Engineer: The binder covers a surface of Borreliella burgdorferi NusG, a transcription termination/antitermination protein, where exposed aromatic rings mix with acidic side chains.

The target sequence is MSRAWYVVQTYSQYEKKIEQDIRLLINEGVFGGVVLDVKAPIEKVEEIRNGKKRIRERKIWPGYILIELDLPEVGWKDIIANIIKVQGVINFVGVSKGQRPIPINDEEVKSVFMLTGEIKANKSIFMLYDFEEGERVRIKGGPFDSFEGLISSIDYERKKLKVAVQIFGRSTPVEVDFQHIEKI

The starting minibinder is SPNLTKEEHLSRFSKVVQKGIDLLDAKIPYEEKAEKVIQQIKWVFQMQGIARKHGETELLAKMEKLGEELKEAARKKGFHMLYLKFEELEAQQ

The two are predicted to dock like this:
């Protein structure tokens, strides 16, 4: 399939300008019909500011834009070069200069486009956890599954613990998510 | 509590990498897939960091080669968001 979406790195803070510039070039026929669309993905975030409810736009992917290309098997290098020449465009994600770019996976692009149609509320998450420093716990999952140790520190904001376990014969603090820990 | 050898730690590390790779093809919702893959990436860097802190240079070199397999798998399959997350976490090391 030749028609697909691609991820392009840009200078931060220029995503919308670059989208507009590329869209203008598309409309002027500069890319000969190979560049079909361009998006600087944003999401709408509900915020409370000075006691008032507001909807604000936030970039889903700062420093990146999506470009839809019908990229031919022959002559694609010139097309890619013309896109990179746009002021503020750095390169296609996942490849070195001169390499054919790889389309974004369908699952990822669907996820990004679904987010652009949603209004998200800013939420404060409060959770009560009954962990204390010095408690004996067992790690569940990952490379340290079944390791036991004492909680050395707790970060409730990030929902992370440090557990002192033996690794390479040394007591080593290991950072573990709350969901990967159990009291013993 | 287990007292693992270096080879047993490497084996567990390899399983973390392989699980990350296998998850890319898993038939689960993308948000769940991404969360689980990002967790594997975090474990990759955590274990590499521990090996580095303890001066385990030979083990670290093996872990770095294995970790690159996950990064390359994400890149080749077009999981650019996960690939960029890998690079972000790598830069924080």
């Amino acid at each position: 399939m030749s028609r697909a979406w691609y991820v392009v790195q840009t200078y931060s803070q220029y995503e919308k300008k670059i989208e507009q510039d590329i869209r203008l070039l598309i409309n002027e026929g500069v890319f000969g019909g190979v560049v079909l669309d361009v998006k600087a993905p944003i999401e709408k975030v509900e915020e409370i500011r000075n006691g008032k409810k507001r909807i604000r736009e936030r970039k889903i992917w700062p420093g990146y834009i999506l470009i839809e290309l019908d990229l031919p098997e022959v002559g694609w290098k010139d097309i890619i070069a013309n896109i990179i020449k746009v002021q503020g465009v750095i390169n296609f994600v996942g490849v070195s200069k001169g390499q054919r770019p790889i389309p974004i996976n369908d699952e990822e692009v669907k996820s990004v486009f679904m987010l652009t149609g949603e209004i998200k509320a800013n939420k404060s998450i409060f959770m009560l956890y009954d962990f204390e420093e010095g408690e004996r716990v067992r790690i569940k999952g990952g490379p340290f599954d079944s390791f036991e140790g004492l909680i050395s520190s707790i970060d409730y904001e990030r929902k992370k613990l440090k557990v002192a376990v033996q690794i390479f014969g040394r007591s080593t603090p290991v950072e573990v998510d709350f969901q990967h820990i159990e009291k013993i | 509590s287990p007292n693992l050898t270096k080879e047993e730690h490497l084996s567990r590390f390899s399983k973390v990498v392989q699980k990350g790779i296998d998850l890319l093809d898993a038939k689960i919702p993308y948000e769940e897939k991404a969360e689980k893959v990002i967790q594997q990436i975090k474990w990759v860097f955590q274990m590499q960091g521990i090996a580095r802190k303890h001066g385990e240079t030979e083990l670290l070199a093996k872990m770095e080669k294995l970790g690159e397999e996950l990064k390359e798998a994400a890149r080749k399959k077009g999981f650019h968001m996960l690939y960029l997350k890998f690079e972000e976490l790598e830069a924080q090391q």

Analyst: One patch includes target P143, F144, I167 and F168, and another includes W61, V93 and E108. Every structure and every verdict on binding here comes from computation, with no measurement behind it.

Engineer: How do the binder mutations R12M and G78Y fare? R12 hydrogen-bonds to the backbone of target P143 and D145, and loop residue G78 pairs backbones with target N105.

Analyst: The variant ranks lower than the start, which remains the current lead. Y78 keeps its backbone pairing and reaches target I102, while M12 lies against P143 and F144. Losing arginine's hydrogen bonds may be the cost.

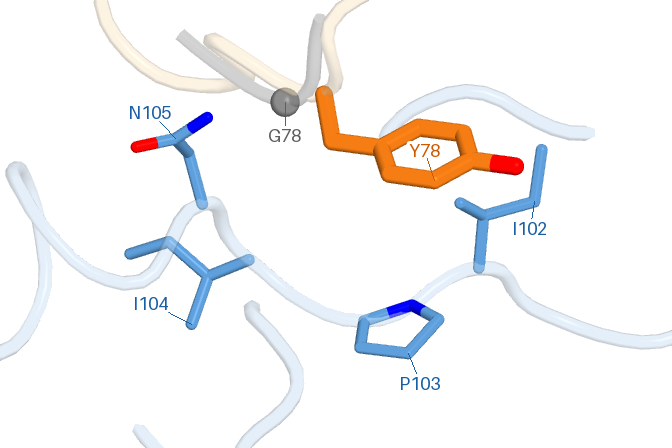
G78Y beside target I102 and N105, with the old residue gray, the new one orange and the target blue. In every panel, a dashed line is a polar contact in that particular model; a bond that most other predictions lack is treated as absent in the text.

Engineer: What about H54Y with M81F? H54, in helix 2, touches target F168 and hydrogen-bonds to R170 and T172. M81, in helix 4, contacts target W61, E108 and V112.

Analyst: This ranks slightly higher and becomes the current lead. Y54 stops hydrogen-bonding to target R170 but lies across F168, R170 and T172, and F81 rests against W61. Broader aromatic packing at either site may help.

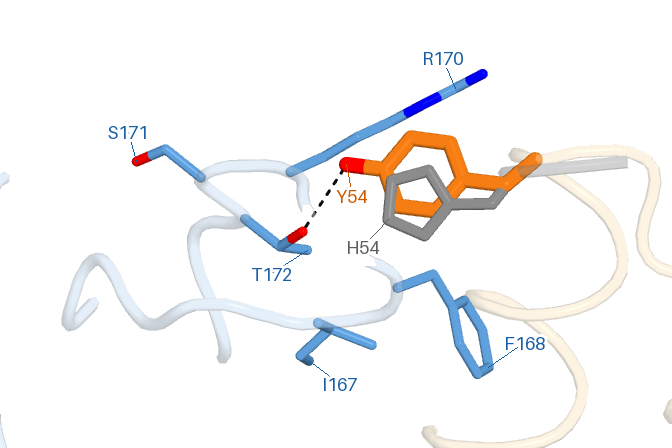
H54Y near target F168, R170 and T172.

Engineer: And P2R with F79Y? Both sit in loops, P2 against target F147 and F79 against N105 and E108.

Analyst: The ranking is about level, so neither is kept. R2 still touches target F147. Y79 adds a hydrogen bond to target E107, perhaps offset by binder S1 losing its bond to E148.

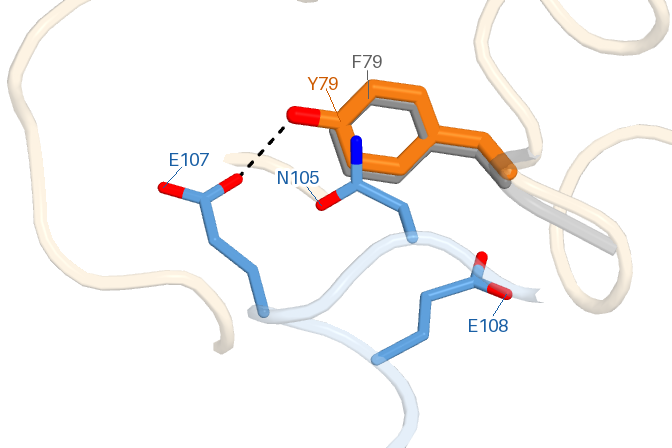
F79Y beside target N105, E107 and E108.

Engineer: Suppose that same phenylalanine takes F79T, alongside N3S at a loop position with no steady contact?

Analyst: That is computed to be slightly unfavorable. S3 only grazes target Q166, and T79 retains N105 but loses E108, suggesting that threonine is too small to span them.

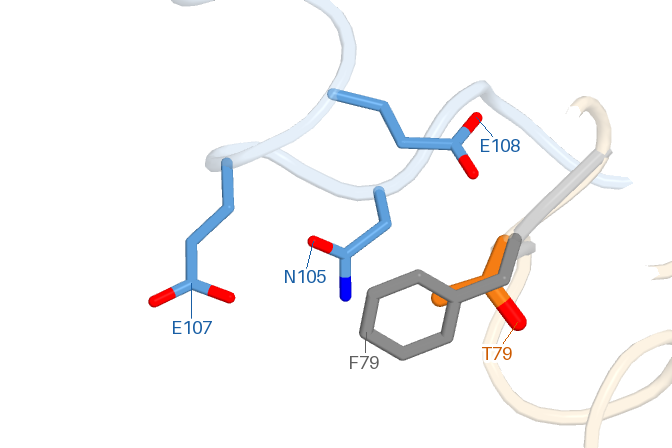
F79T beside target N105, E107 and E108.

Engineer: What do W43L and I50Y do in helix 2? W43 covers target G141, G142, P143 and H180, while I50 meets F144, I167, F168 and T172.

Analyst: They probably rank lower, and the current lead stands. Y50 gains a hydrogen bond to the target's P173 backbone, but L43 reaches only P143. Leucine may be a poor substitute for a broad ring over this glycine-rich loop.

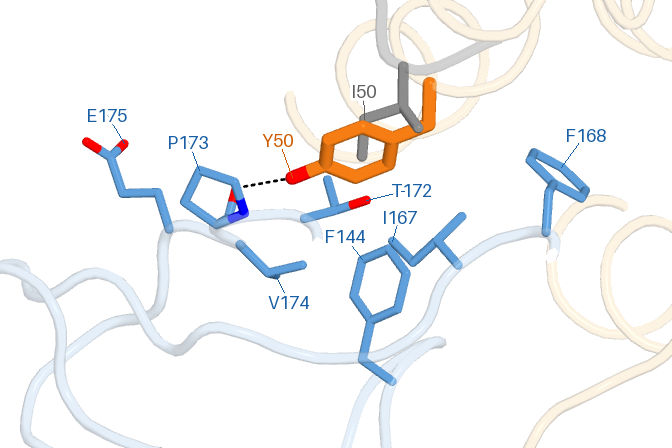
I50Y among target F144, I167, T172 and P173.

Engineer: How about V16T and F81L? V16, in helix 1, touches target G142 and P143, and F81 leans on W61.

Analyst: There is little change, and neither carries forward. T16 keeps target P143, and L81 contacts W61 and E108. Position 81 hydrogen-bonds to E108 through its backbone, which may explain its tolerance of different hydrophobic side chains.

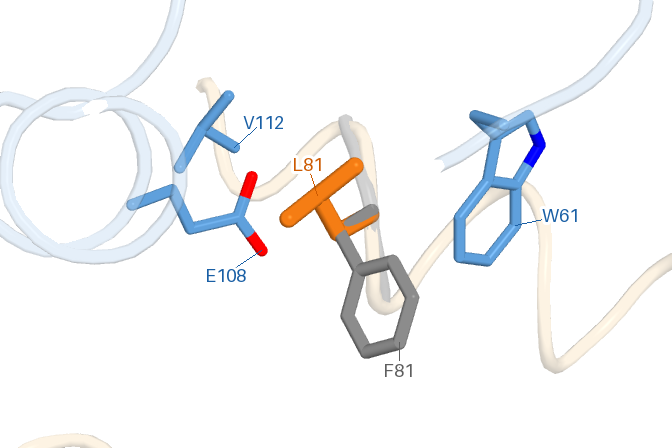
F81L near target W61, E108 and V112.

Engineer: What if W43H changes the ring over that glycine-rich loop, together with R75I? R75, in helix 3, touches target G94 and I102 and hydrogen-bonds to the G94 backbone.

Analyst: The pair is computed to be unfavorable. H43 contacts only target P143, and I75 touches G94 without a hydrogen bond. Reduced loop coverage is again a plausible cause, though either mutation could be responsible.

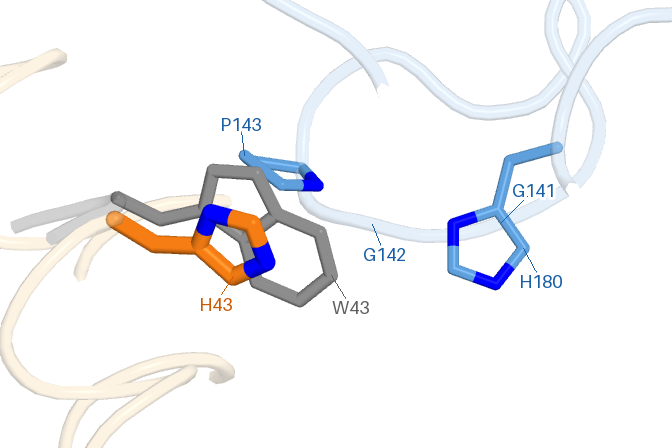
W43H beside target G141, G142, P143 and H180.

Engineer: And P2I with L4I, in the N-terminal loop? Both original residues rest on target F147.

Analyst: That variant ranks lower. I2 makes only glancing contact, while I4 meets target F144, F147 and I167 and pairs backbones with Q166 and F168. Binder H9 loses F147 and I167, and S1 its bond to E148, so the rearrangement may cost more than it adds.

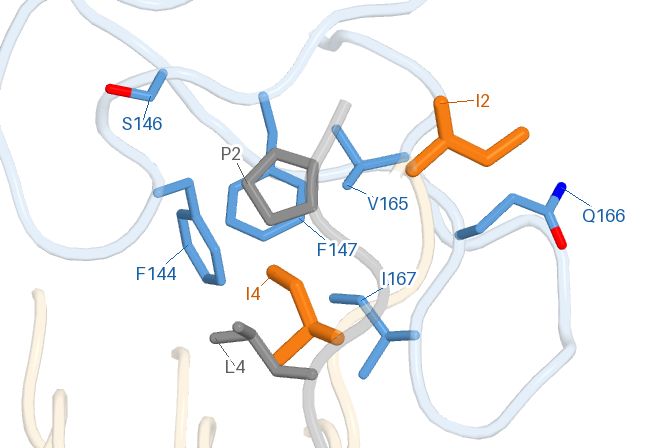
L4I and P2I near target F144, F147, Q166 and I167.

Engineer: What comes of I50K and K76M? I50 sits in the hydrophobic patch around target I167, and K76, in helix 3, brushes I102.

Analyst: The ranking hardly moves, so the current lead stays. M76 remains peripheral. K50 leaves target F144, I167 and F168, lying along T172 and V174 and hydrogen-bonding to the P173 backbone, which may compensate.

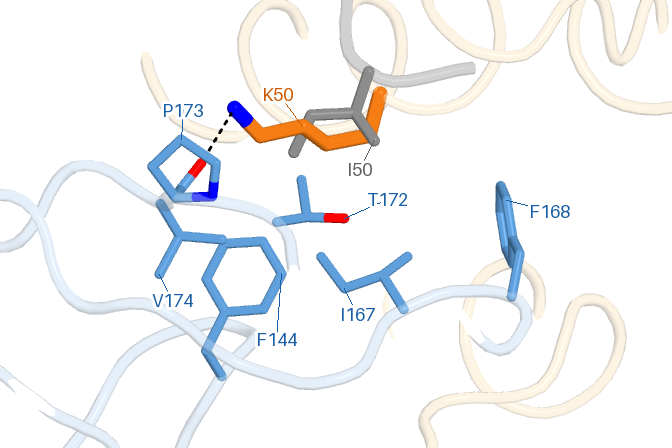
I50K among target F144, T172, P173 and V174.

Engineer: How do Y30N and Y83A compare? Y30, in helix 2, contacts target E107, E108 and S111, hydrogen-bonding to E108. Y83, in helix 4, covers target V93 and G94.

Analyst: They come out about even with the current lead and are dropped. N30 touches target E107 and hydrogen-bonds to S111, but A83 has no stable contact and binder R75 loses G94. The contacts don't explain why this costs so little.

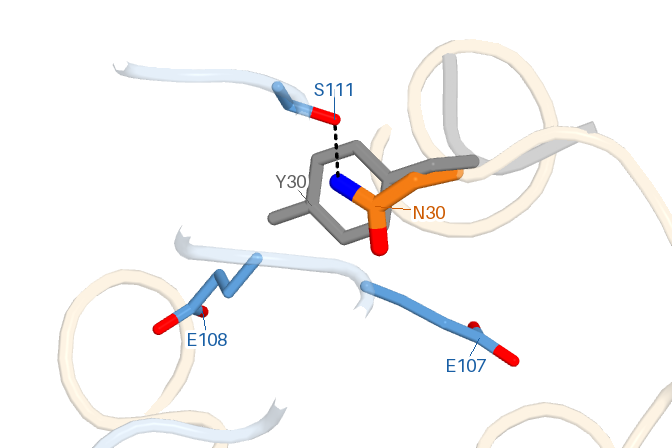
Y30N beside target E107, E108 and S111.

Engineer: What of Q39E and Q46M in helix 2? Q39 touches target H180, and Q46 hydrogen-bonds to the E175 backbone.

Analyst: The pair is computed to be roughly neutral and isn't retained. E39 adds a hydrogen bond to target Q179, while M46 exchanges its bond for packing against F144, V174 and E175, possibly an even trade.

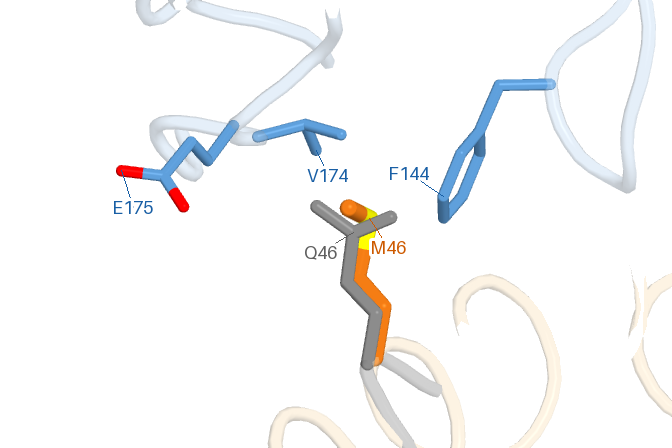
Q46M near target F144, V174 and E175.

Engineer: And H9F with E87M? H9, in helix 1, meets target F147, I167 and F168. E87, in helix 4, has no lasting target contact.

Analyst: This variant ranks higher and becomes the current lead. F9 sits against target F144, I167 and F168, while M87 stays off the interface. Phenylalanine plausibly suits this nonpolar patch better than histidine, although an indirect contribution from M87 remains possible.

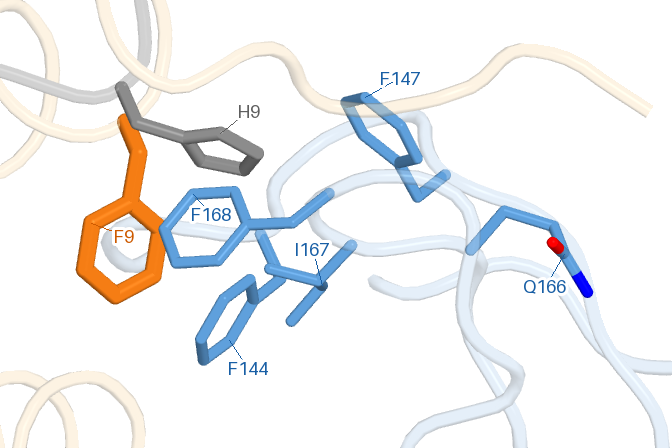
H9F among target F144, F147, I167 and F168.

Engineer: What happens with K42E and F79Y? K42, in helix 2, has no steady contact in the current lead, and F79 still lies against target N105 and E108.

Analyst: The combination is computed to be favorable, and both mutations join the current lead. E42 just reaches target K160, and Y79 hydrogen-bonds to E107. K42 approaches K160 in several earlier models, so relief of charge repulsion is a reasonable guess.

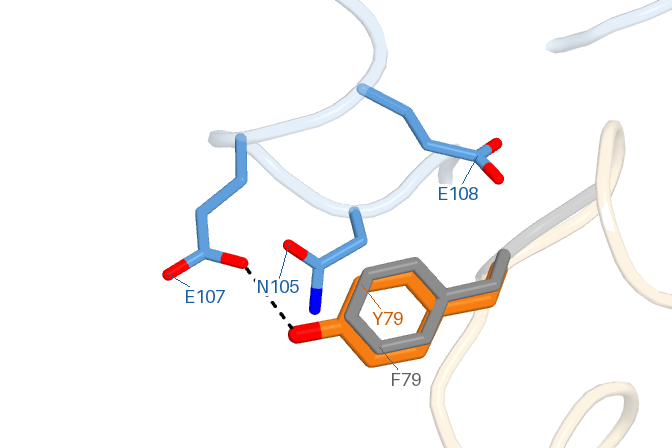
F79Y with target N105, E107 and E108.

Engineer: What about the reversions Y79F and F81M? Y79 has that bond to target E107, and F81 now touches W61 and E108.

Analyst: The ranking is essentially unchanged, so the current lead holds. F79 loses the bond, and M81 makes the same contacts as F81. This hints that K42E and H54Y matter more than their partner mutations, though neither is tested alone.

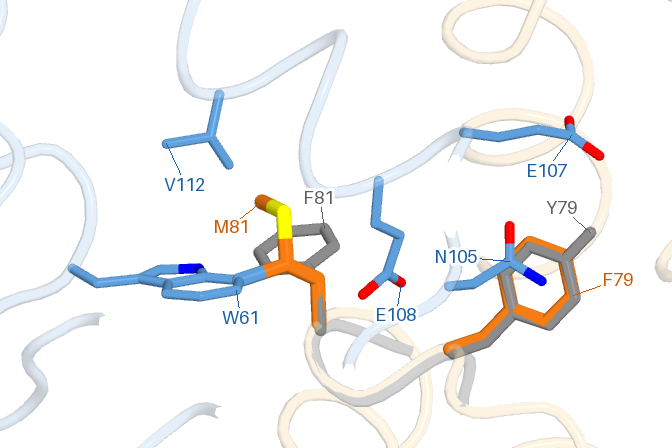
F81M and Y79F near target W61, N105, E107 and E108.

Engineer: Which design comes out best overall?

Analyst: The one carrying H9F, K42E, H54Y, F79Y, M81F and E87M. It ranks far higher than the start, with moderate confidence in its predicted interface.

Its sequence is SPNLTKEEFLSRFSKVVQKGIDLLDAKIPYEEKAEKVIQQIEWVFQMQGIARKYGETELLAKMEKLGEELKEAARKKGYHFLYLKFMELEAQQ

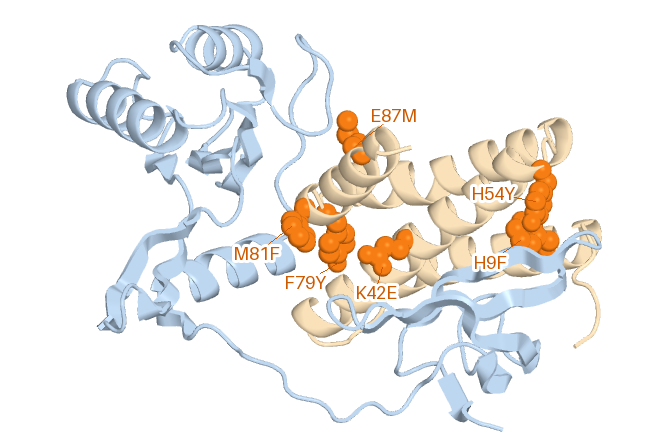
The whole final complex, with the target pale blue, the binder pale orange and side chains that differ from the start as orange spheres.

Engineer: So what does this target want from a binder?

Analyst: The predictions favor aromatic side chains at binder positions 9 and 54 around target F168, tryptophan at 43 over G142 and P143, and glutamate at 42 near K160. They also favor keeping binder R12 and R75, which hydrogen-bond to the target backbone.

On the other patch, binder H80 nestles among target V7, V93, I102 and I104, while the backbone of binder residues 80 to 82 bonds to E108. Position 79 accepts phenylalanine or tyrosine, and 81 accepts methionine, leucine or phenylalanine. Positions 30, 46, 50 and 83 appear tolerant of change.

The changes to avoid are smaller residues at 43 or 79, nonpolar replacements for those arginines, and isoleucines at 2 and 4 together. Because the mutations come in pairs, each single-position preference remains an inference.